The site on glucose 1-dehydrogenase posed a twofold chemical problem: a strand offered backbone groups that needed hydrogen-bonding partners, while the largely nonpolar surface beside it needed shielding from water. An 86-residue minibinder was varied against this site. All structures and binding outcomes described here were computed, and none was measured.

Target sequence: MSAPLVVLITAGSAGLGAATARVFAKAGMRVIINYSTNESRANTLIEQLHQISPLSKTTECQNFVSIRADLSKKSDIEHLVTESVSQMGKLNAVFSNGGWTSIQDFNNLDDNVDEEMWDRCWNMNVKSHLWLMHAAKKYLDESEGVFITTASLAGVRPSGSSLV

Starting binder: MSRIMRLLLEVLYEHLSEFVPPEYRKALEERFREVEPALGSSRSISILPFERDGRRYVLLIIVHSPNLVEFFLMTEEEFRELLESQ

Folding the sequences together gives this model.
């Protein structure tokens, strides 16, 4: 059996990211999940991945890890990729999952979204995918890996601003 | 199509099918089925407009290459703004 594939999932502690992590873990892949602020949720998910994975725990490599990174910051994204490869040895796929939860929060947004919040949503939905792809490219080229992205702009308040 | 891509497409389809109304389910399936043959040929763009709770959306699927696929979900207004910005 070939060595297990390694997949990085951004915004991976909840929602689509977490659902994807569970599918990959059950399929026998090693998974890195990114989280921004909620370490406890990320740790709970990591425990679940260990429980559902067919992979045996070993002392020589980790099968599941979480890495904190603020996806609105380029340097955090660059660190996320280098740390992922440092801990896992390779990178076979990146699921760049940003902005998807903003659809589910659409009706809860304040009508007076300020420019800083809009810029943050844009950075997470557009720039973060580009920065992540640039940082991961050489590792994915080496592994003949894949990069998949999801993004949603629907969480931005179009009814309250012509700028969005 | 790689094993990773197949699993991801299945998860994405299930997730989107919870948001896209049932009357568009057949069209959603068709858009997802178009991804695999597009991976083996030239770049493709697939578009699924739909309406949910009185608001119009566009699901945009862009296959750039066998190993790079993008999924965008946006309002119809955002889609028109994107097209006008060139």
């Amino acid at each position: 059996m070939s060595a297990p594939l390694v997949v990085l999932i951004t915004a991976g502690s909840a929602g689509l990211g977490a659902a994807t992590a569970r599918v990959f873990a059950k399929a026998g892949m090693r998974v890195i999940i990114n989280y921004s602020t909620n370490e406890s949720r990320a740790n709970t998910l990591i425990e679940q991945l260990h429980q559902i994975s067919p992979l045996s725990k070993t002392t020589e490599c980790q099968n599941f890890v979480s890495i904190r990174a603020d996806l609105s910051k380029k340097s955090d994204i660059e660190h996320l990729v280098t740390e992922s490869v440092s801990q896992m040895g390779k990178l076979n796929a990146v699921f760049s999952n940003g902005g998807w939860t903003s659809i589910q929060d659409f009706n809860n947004l304040d009508d007076n979204v300020d420019e800083e919040m809009w810029d943050r949503c844009w950075n997470m939905n557009v720039k973060s995918h580009l920065w992540l792809m640039h940082a991961a490219k050489k590792y994915l080229d080496e592994s003949e890996g894949v990069f998949i992205t999801t993004a949603s702009l629907a969480g931005v308040r179009p009814s309250g601003s012509s700028l969005v | 199509m790689s094993r990773i891509m197949r699993l991801l497409l299945e998860v994405l389809y299930e997730h989107l099918s919870e948001f896209v109304p049932p009357e568009y389910r057949k069209a959603l399936e068709e858009r997802f089925r178009e991804v695999e043959p597009a991976l083996g040929s030239s770049r493709s763009i697939s578009i699924l407009p739909f309406e949910r709770d009185g608001r119009r959306y566009v699901l945009l699927i862009i296959v750039h290459s066998p190993n790079l696929v993008e999924f965008f979900l946006m309002t119809e207004e955002e889609f028109r703004e994107l097209l006008e910005s060139q």

At the outset, the binder's first helix lay across the nonpolar surface, and its third strand paired with the target's backbone from Phe147 to Leu153. Each step altered the current lead, initially this design.

For the Leu16Pro and Leu73Phe variant, the interface was predicted to be far weaker. No reliable binding arrangement emerged. Both binder leucines had lain near the target's Trp100, and Leu73 had also joined the strand pairing. Proline may have disrupted the first helix, but the replacements were not separated.

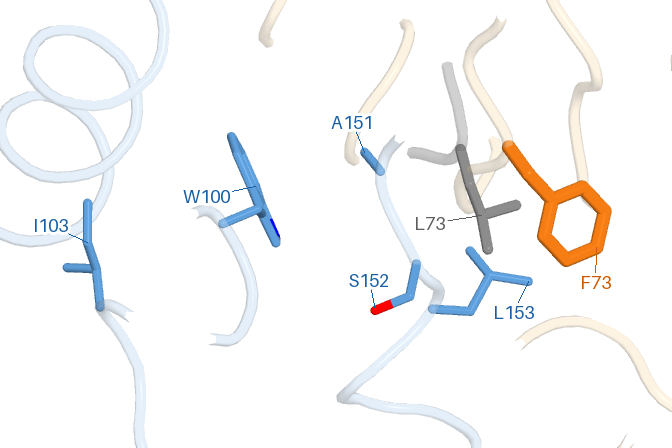
Leu73Phe near the target's Trp100 and Ala151 to Leu153, with the old side chain gray, the new one orange and target residues blue. Here and below, any dashes link polar atoms that lie close in one sampled model; the description keeps to bonds found in a majority of the models.

The variant combining Ile4Arg and Leu73Asp had a far lower predicted affinity than the current lead. Its position on the target was uncertain. The binder's Ile4 had nestled among the target's Leu5, Phe24, Met29, Ala93 and Val146, so both replacements put charges in nonpolar surroundings.

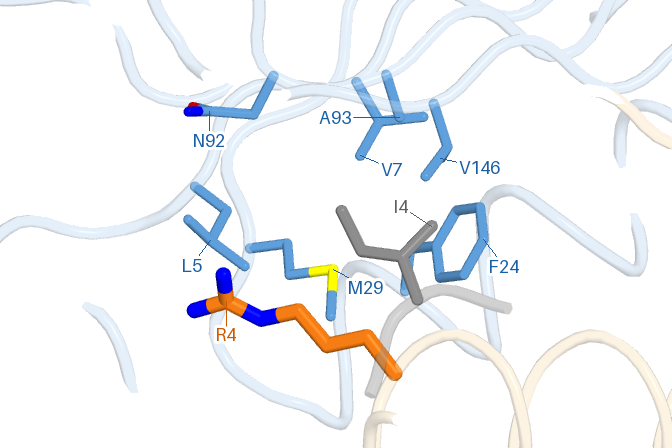
Ile4Arg, laid onto the earlier design's pose, near the target's Leu5, Phe24, Met29 and Val146.

With Ile4Lys alone, binding was expected to decrease sharply. Again no dependable complex formed. One replacement sufficed, suggesting that this hydrophobic pocket could not compensate for stripping water from a charged group.

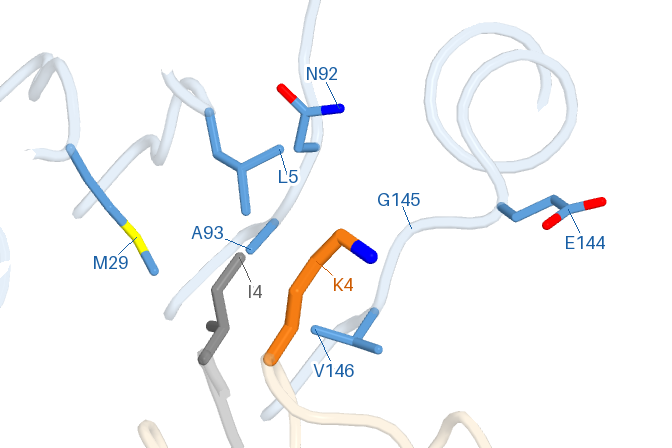
Ile4Lys near the target's Leu5, Met29, Ala93 and Val146.

The His15Phe and Leu68Glu variant was predicted to keep its affinity. In the first helix, Phe15 retained the target's Leu16 but exchanged Trp100 for Gly15. In the third strand, Glu68 only grazed the target's Met133 and Phe147, which leucine had covered. Either both changes were minor or they cancelled.

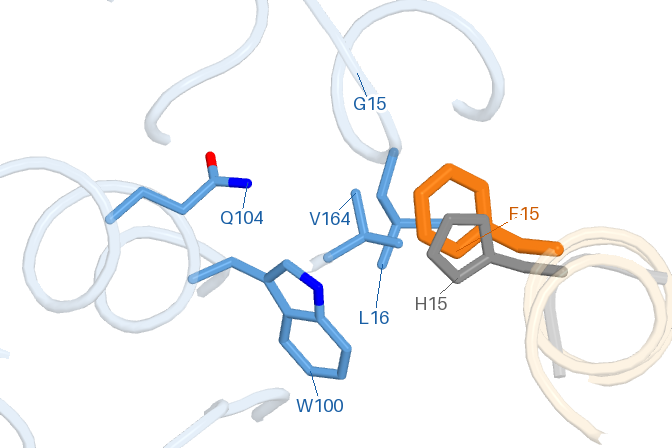
His15Phe near the target's Gly15, Leu16 and Trp100.

For Ile4Lys together with Phe71Met and Met74Phe, the modelled interface was much poorer. The binder could not be placed reliably. Its Phe71 had rested against the target's Ile148 and Thr150, while Met74 had scarcely reached Leu153 and Ala154. Lysine alone had been as damaging, so the two strand replacements could not be judged.

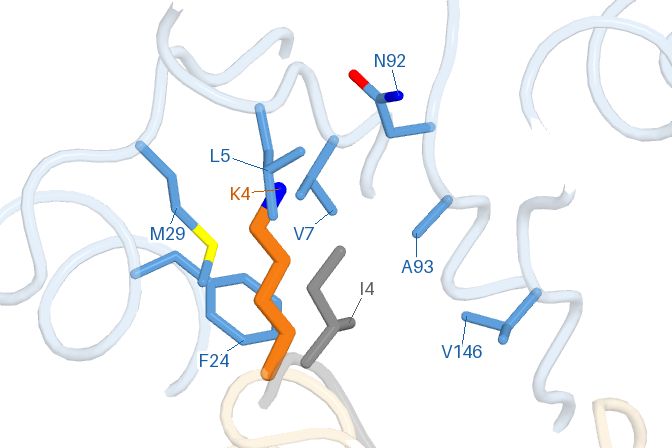
Ile4Lys, laid onto the earlier design's pose, near the target's Leu5, Phe24 and Met29.

The variant bearing Leu8Ala and Asn67Arg had a far higher predicted affinity and became the current lead. Arg67, in the loop before the third strand, preserved asparagine's hydrogen bonds to the target's Gly145 and Phe147. It added another to the Leu140 backbone, a contact with Glu144 and a salt bridge with Asp141. In the first helix, Ala8 kept the target's Phe95 but relinquished Ile148, and the binder shifted. Arginine's reach and charge offered a plausible explanation, although the smaller residue might also have let the helix settle.

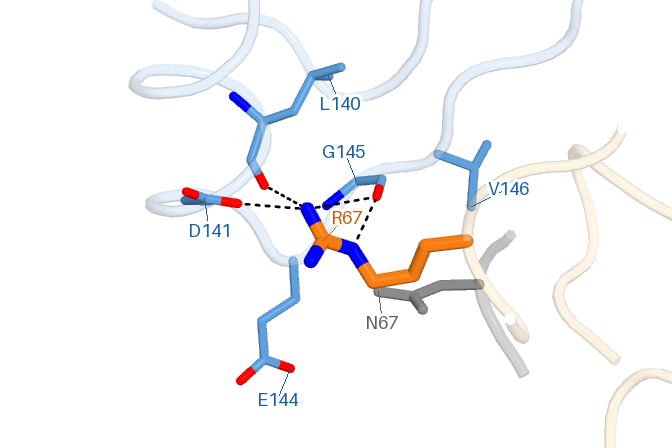
Asn67Arg near the target's Leu140, Asp141, Glu144 and Gly145.

Once Ile4Pro, Leu68Gln and Leu82Tyr were introduced, binding was expected to increase, and all three were carried forward. Pro4 occupied less of the pocket, touching the target's Leu5, Met29 and Ala93; proline is uncharged and often tolerated in a helix's first turn. Gln68 merely brushed the target's Met133 and Phe147, while Tyr82, in the third helix, traded Trp118, Cys121 and Met124 for Trp122. The binder shifted again, bringing its Leu16 against the target's Trp100 and restoring a backbone bond from its Leu73 to Leu153, lost in the preceding step. No single replacement could be credited.

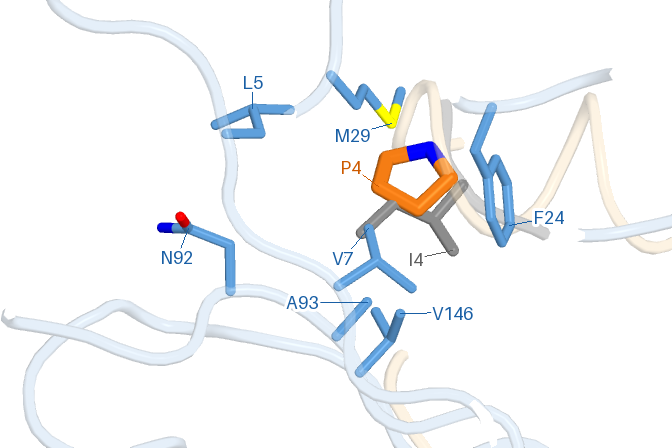
Ile4Pro near the target's Leu5, Phe24, Met29 and Ala93.

The Arg3Leu variant was predicted to retain the current lead's affinity. Leucine, near the start of the first helix, still touched the target's Met29 but lacked arginine's hydrogen bond to the Ala27 backbone, which therefore seemed dispensable.

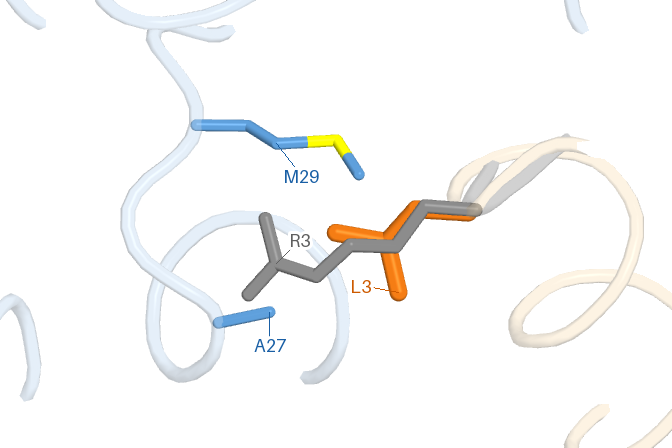
Arg3Leu beside the target's Ala27 and Met29.

For Glu78Gln, in the third helix, the interface was computed to bind no differently. Glutamate had touched the target's Leu153 and Ala154; glutamine met Trp118 and Leu153 and hydrogen-bonded to the latter's backbone. The negative charge appeared unnecessary.

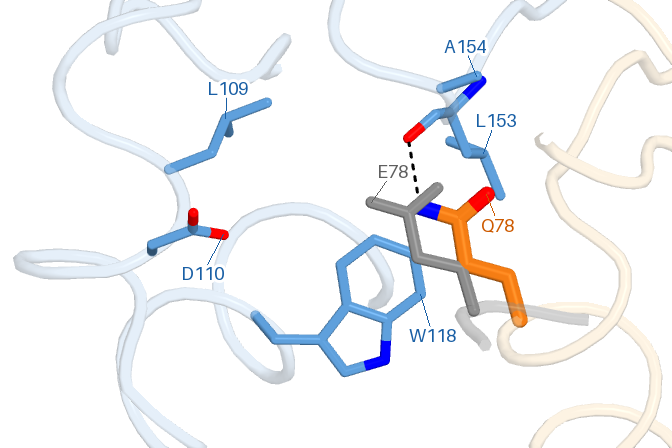
Glu78Gln near the target's Trp118, Leu153 and Ala154.

The variant with Gln68Phe and Glu70Asn, both in the third strand, had a lower predicted affinity. Phe68 made fuller contact with the target's Met133 and Phe147, and Asn70 hydrogen-bonded to Thr149, where glutamate had simply rested. These apparent gains left the decline unexplained.

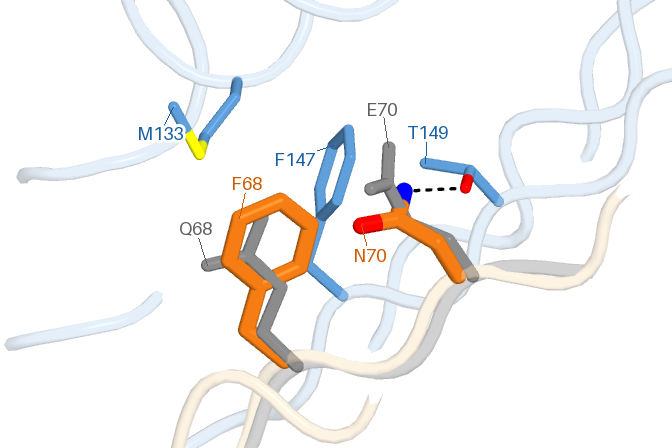
Gln68Phe and Glu70Asn near the target's Met133, Phe147 and Thr149.

With Arg3Trp, Val69Ser and Glu70Tyr, binding was expected to decrease greatly. Trp3 touched the target's Leu5, Ala27 and Met29 without arginine's hydrogen bond, Ser69 maintained the strand pairing, and Tyr70 stayed against Thr149. The binder moved, however, separating its Pro4 from the target's Ala93 and its Glu78 from Leu153. The added aromatic bulk or serine's weaker preference for strands might have been responsible.

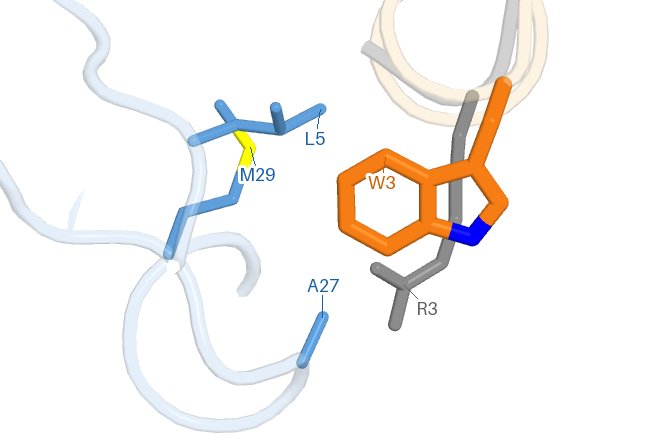
Arg3Trp beside the target's Leu5, Ala27 and Met29.

The Pro37Glu variant was predicted to gain affinity and became the current lead. Neither residue, in the second helix, made steady contact with the target, although the binder's Val69 now met the target's Ile148. Restoring a backbone amide hydrogen may have steadied the helix, an indirect effect that the contacts could not establish.

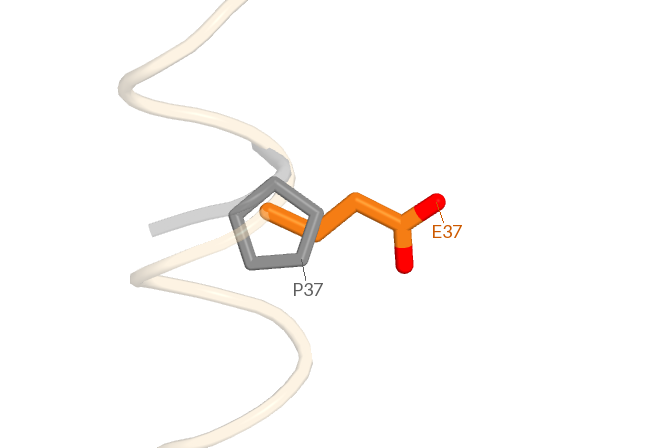
Pro37Glu, with no target residue close enough to be drawn.

For Glu18Ala, the predicted strength of the interface was essentially unchanged. Neither side chain engaged the target consistently, and both suit a helix such as the binder's first.

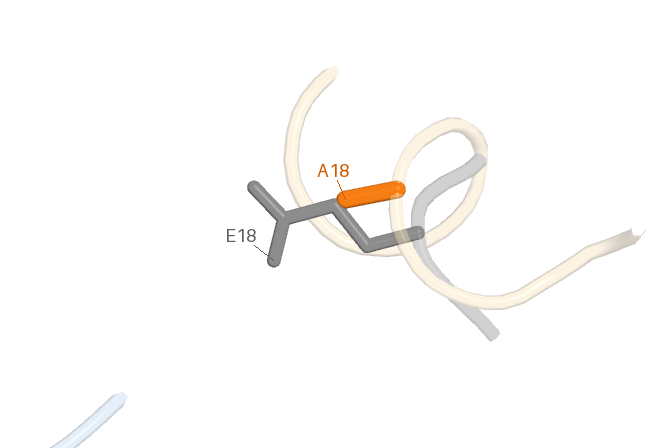
Glu18Ala, with no target residue near enough to be shown.

The Phe72Glu variant had a computed affinity similar to the current lead's. In the third strand, glutamate hardly reached the target's Ala151, where the ring had rested, and the binder's Val69 lost contact with Ile148. Neither contact seemed essential.

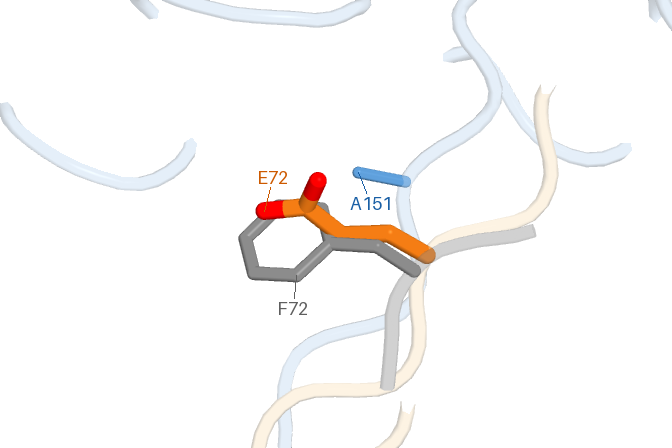
Phe72Glu beside the target's Ala151.

Once Val35Ala and Val69Ile were made, binding was expected to stay level. Binder position 35, in the second helix, remained clear of the target. Ile69, branched and strand-favoring like valine, preserved the backbone bonds to the target's Phe147 and Thr149 and the contact with Ile148.

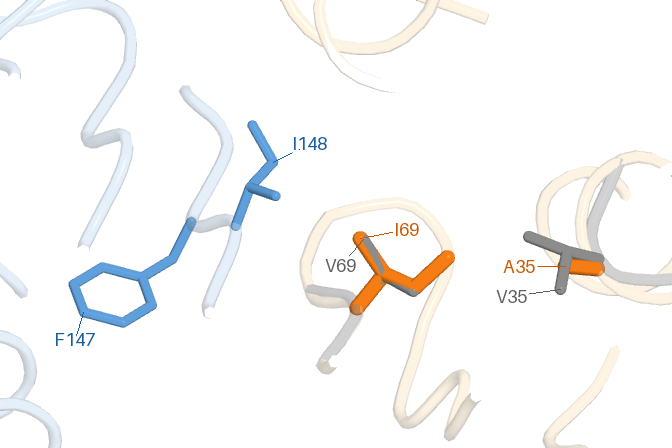
Val69Ile and Val35Ala, with the target's Phe147 and Ile148.

The Phe72Gln variant was predicted to keep its affinity. Glutamine only skimmed the target's Ala151, while the binder's Val69 and Glu78 parted from Ile148 and Leu153, respectively. As with glutamate, the aromatic ring appeared expendable.

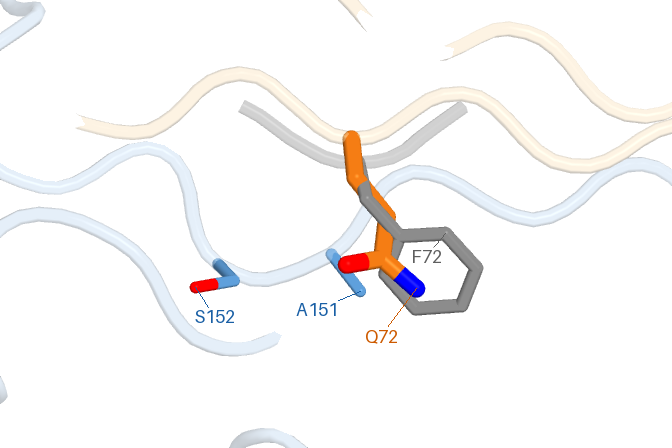
Phe72Gln near the target's Ala151 and Ser152.

For Ala8Arg, the interface was predicted to weaken. Arginine kept alanine's contacts, which by now included the target's Ile148 as well as Phe95, and added hydrogen bonds to Thr20 and Asn97. However, the binder's Leu12 lost Phe95 and its Val69 lost Ile148. The new bonds probably did not repay the cost of burying a long, charged side chain beneath the helix.

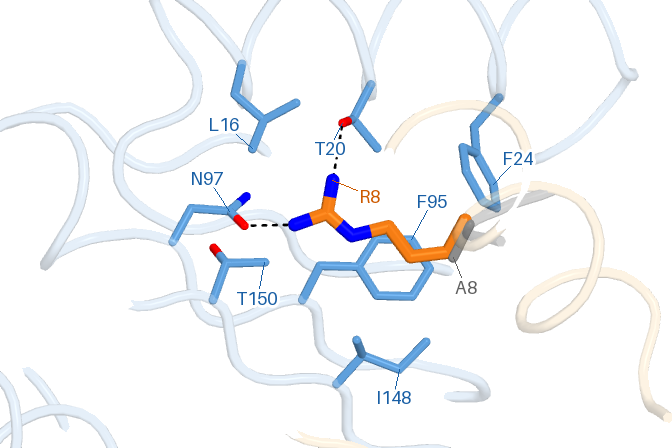
Ala8Arg among the target's Thr20, Phe95, Asn97 and Ile148.

The variant combining Arg3Val, Arg55Ser and Glu78Met had a predicted affinity close to the current lead's. Val3 kept only the target's Met29, and Ser55, in the second strand, gave up a hydrogen bond to Ser161. Met78 touched the target's Val156, in place of glutamate's contacts with Leu153 and Arg157 and its bond to the Ala154 backbone. These peripheral polar interactions seemed to contribute little overall.

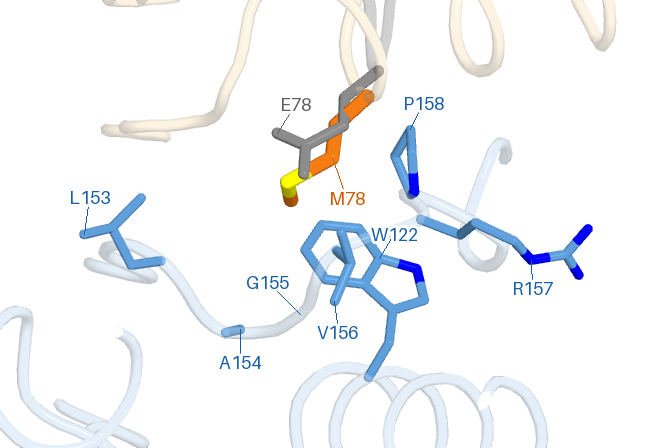
Glu78Met near the target's Leu153, Ala154, Val156 and Arg157.

The best design overall thus carried Ile4Pro, Leu8Ala, Pro37Glu, Asn67Arg, Leu68Gln and Leu82Tyr. Its interface was modelled with confidence, and its predicted binding far exceeded that of the starting design.

Final binder: MSRPMRLALEVLYEHLSEFVPPEYRKALEERFREVEEALGSSRSISILPFERDGRRYVLLIIVHSPRQVEFFLMTEEEFREYLESQ

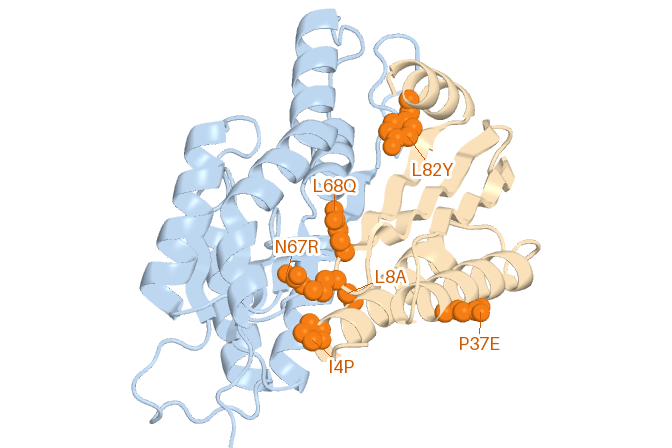
The whole final complex, with the target pale blue, the binder pale orange and the side chains that differ from the start as orange spheres.

Taken together, the predictions favored a binder that paired its backbone with the target's Phe147 to Leu153 through positions 67, 69, 71 and 73, with valine or isoleucine at 69. Alongside, they favored a nonpolar helical face: proline or isoleucine at binder position 4 against the target's Leu5, Met29 and Ala93, and alanine at 8 against Phe95. The binder's Leu7, Val11 and Leu12 completed that face, though they were never varied. Arginine at binder position 67 reached the target's Asp141 and nearby backbone, but its predicted benefit was never separated from that of Ala8. Away from the interface, glutamate was preferred to proline at 37.

Binder positions 3, 72 and 78 tolerated several side chains, and a large hydrophobic residue appeared unnecessary at 68. The predictions argued most clearly against positive charges at binder positions 4 and 8, even where new hydrogen bonds formed. They also counselled caution with Leu16, Glu70 and Leu73 of the binder, which were replaced only in combinations predicted to bind worse.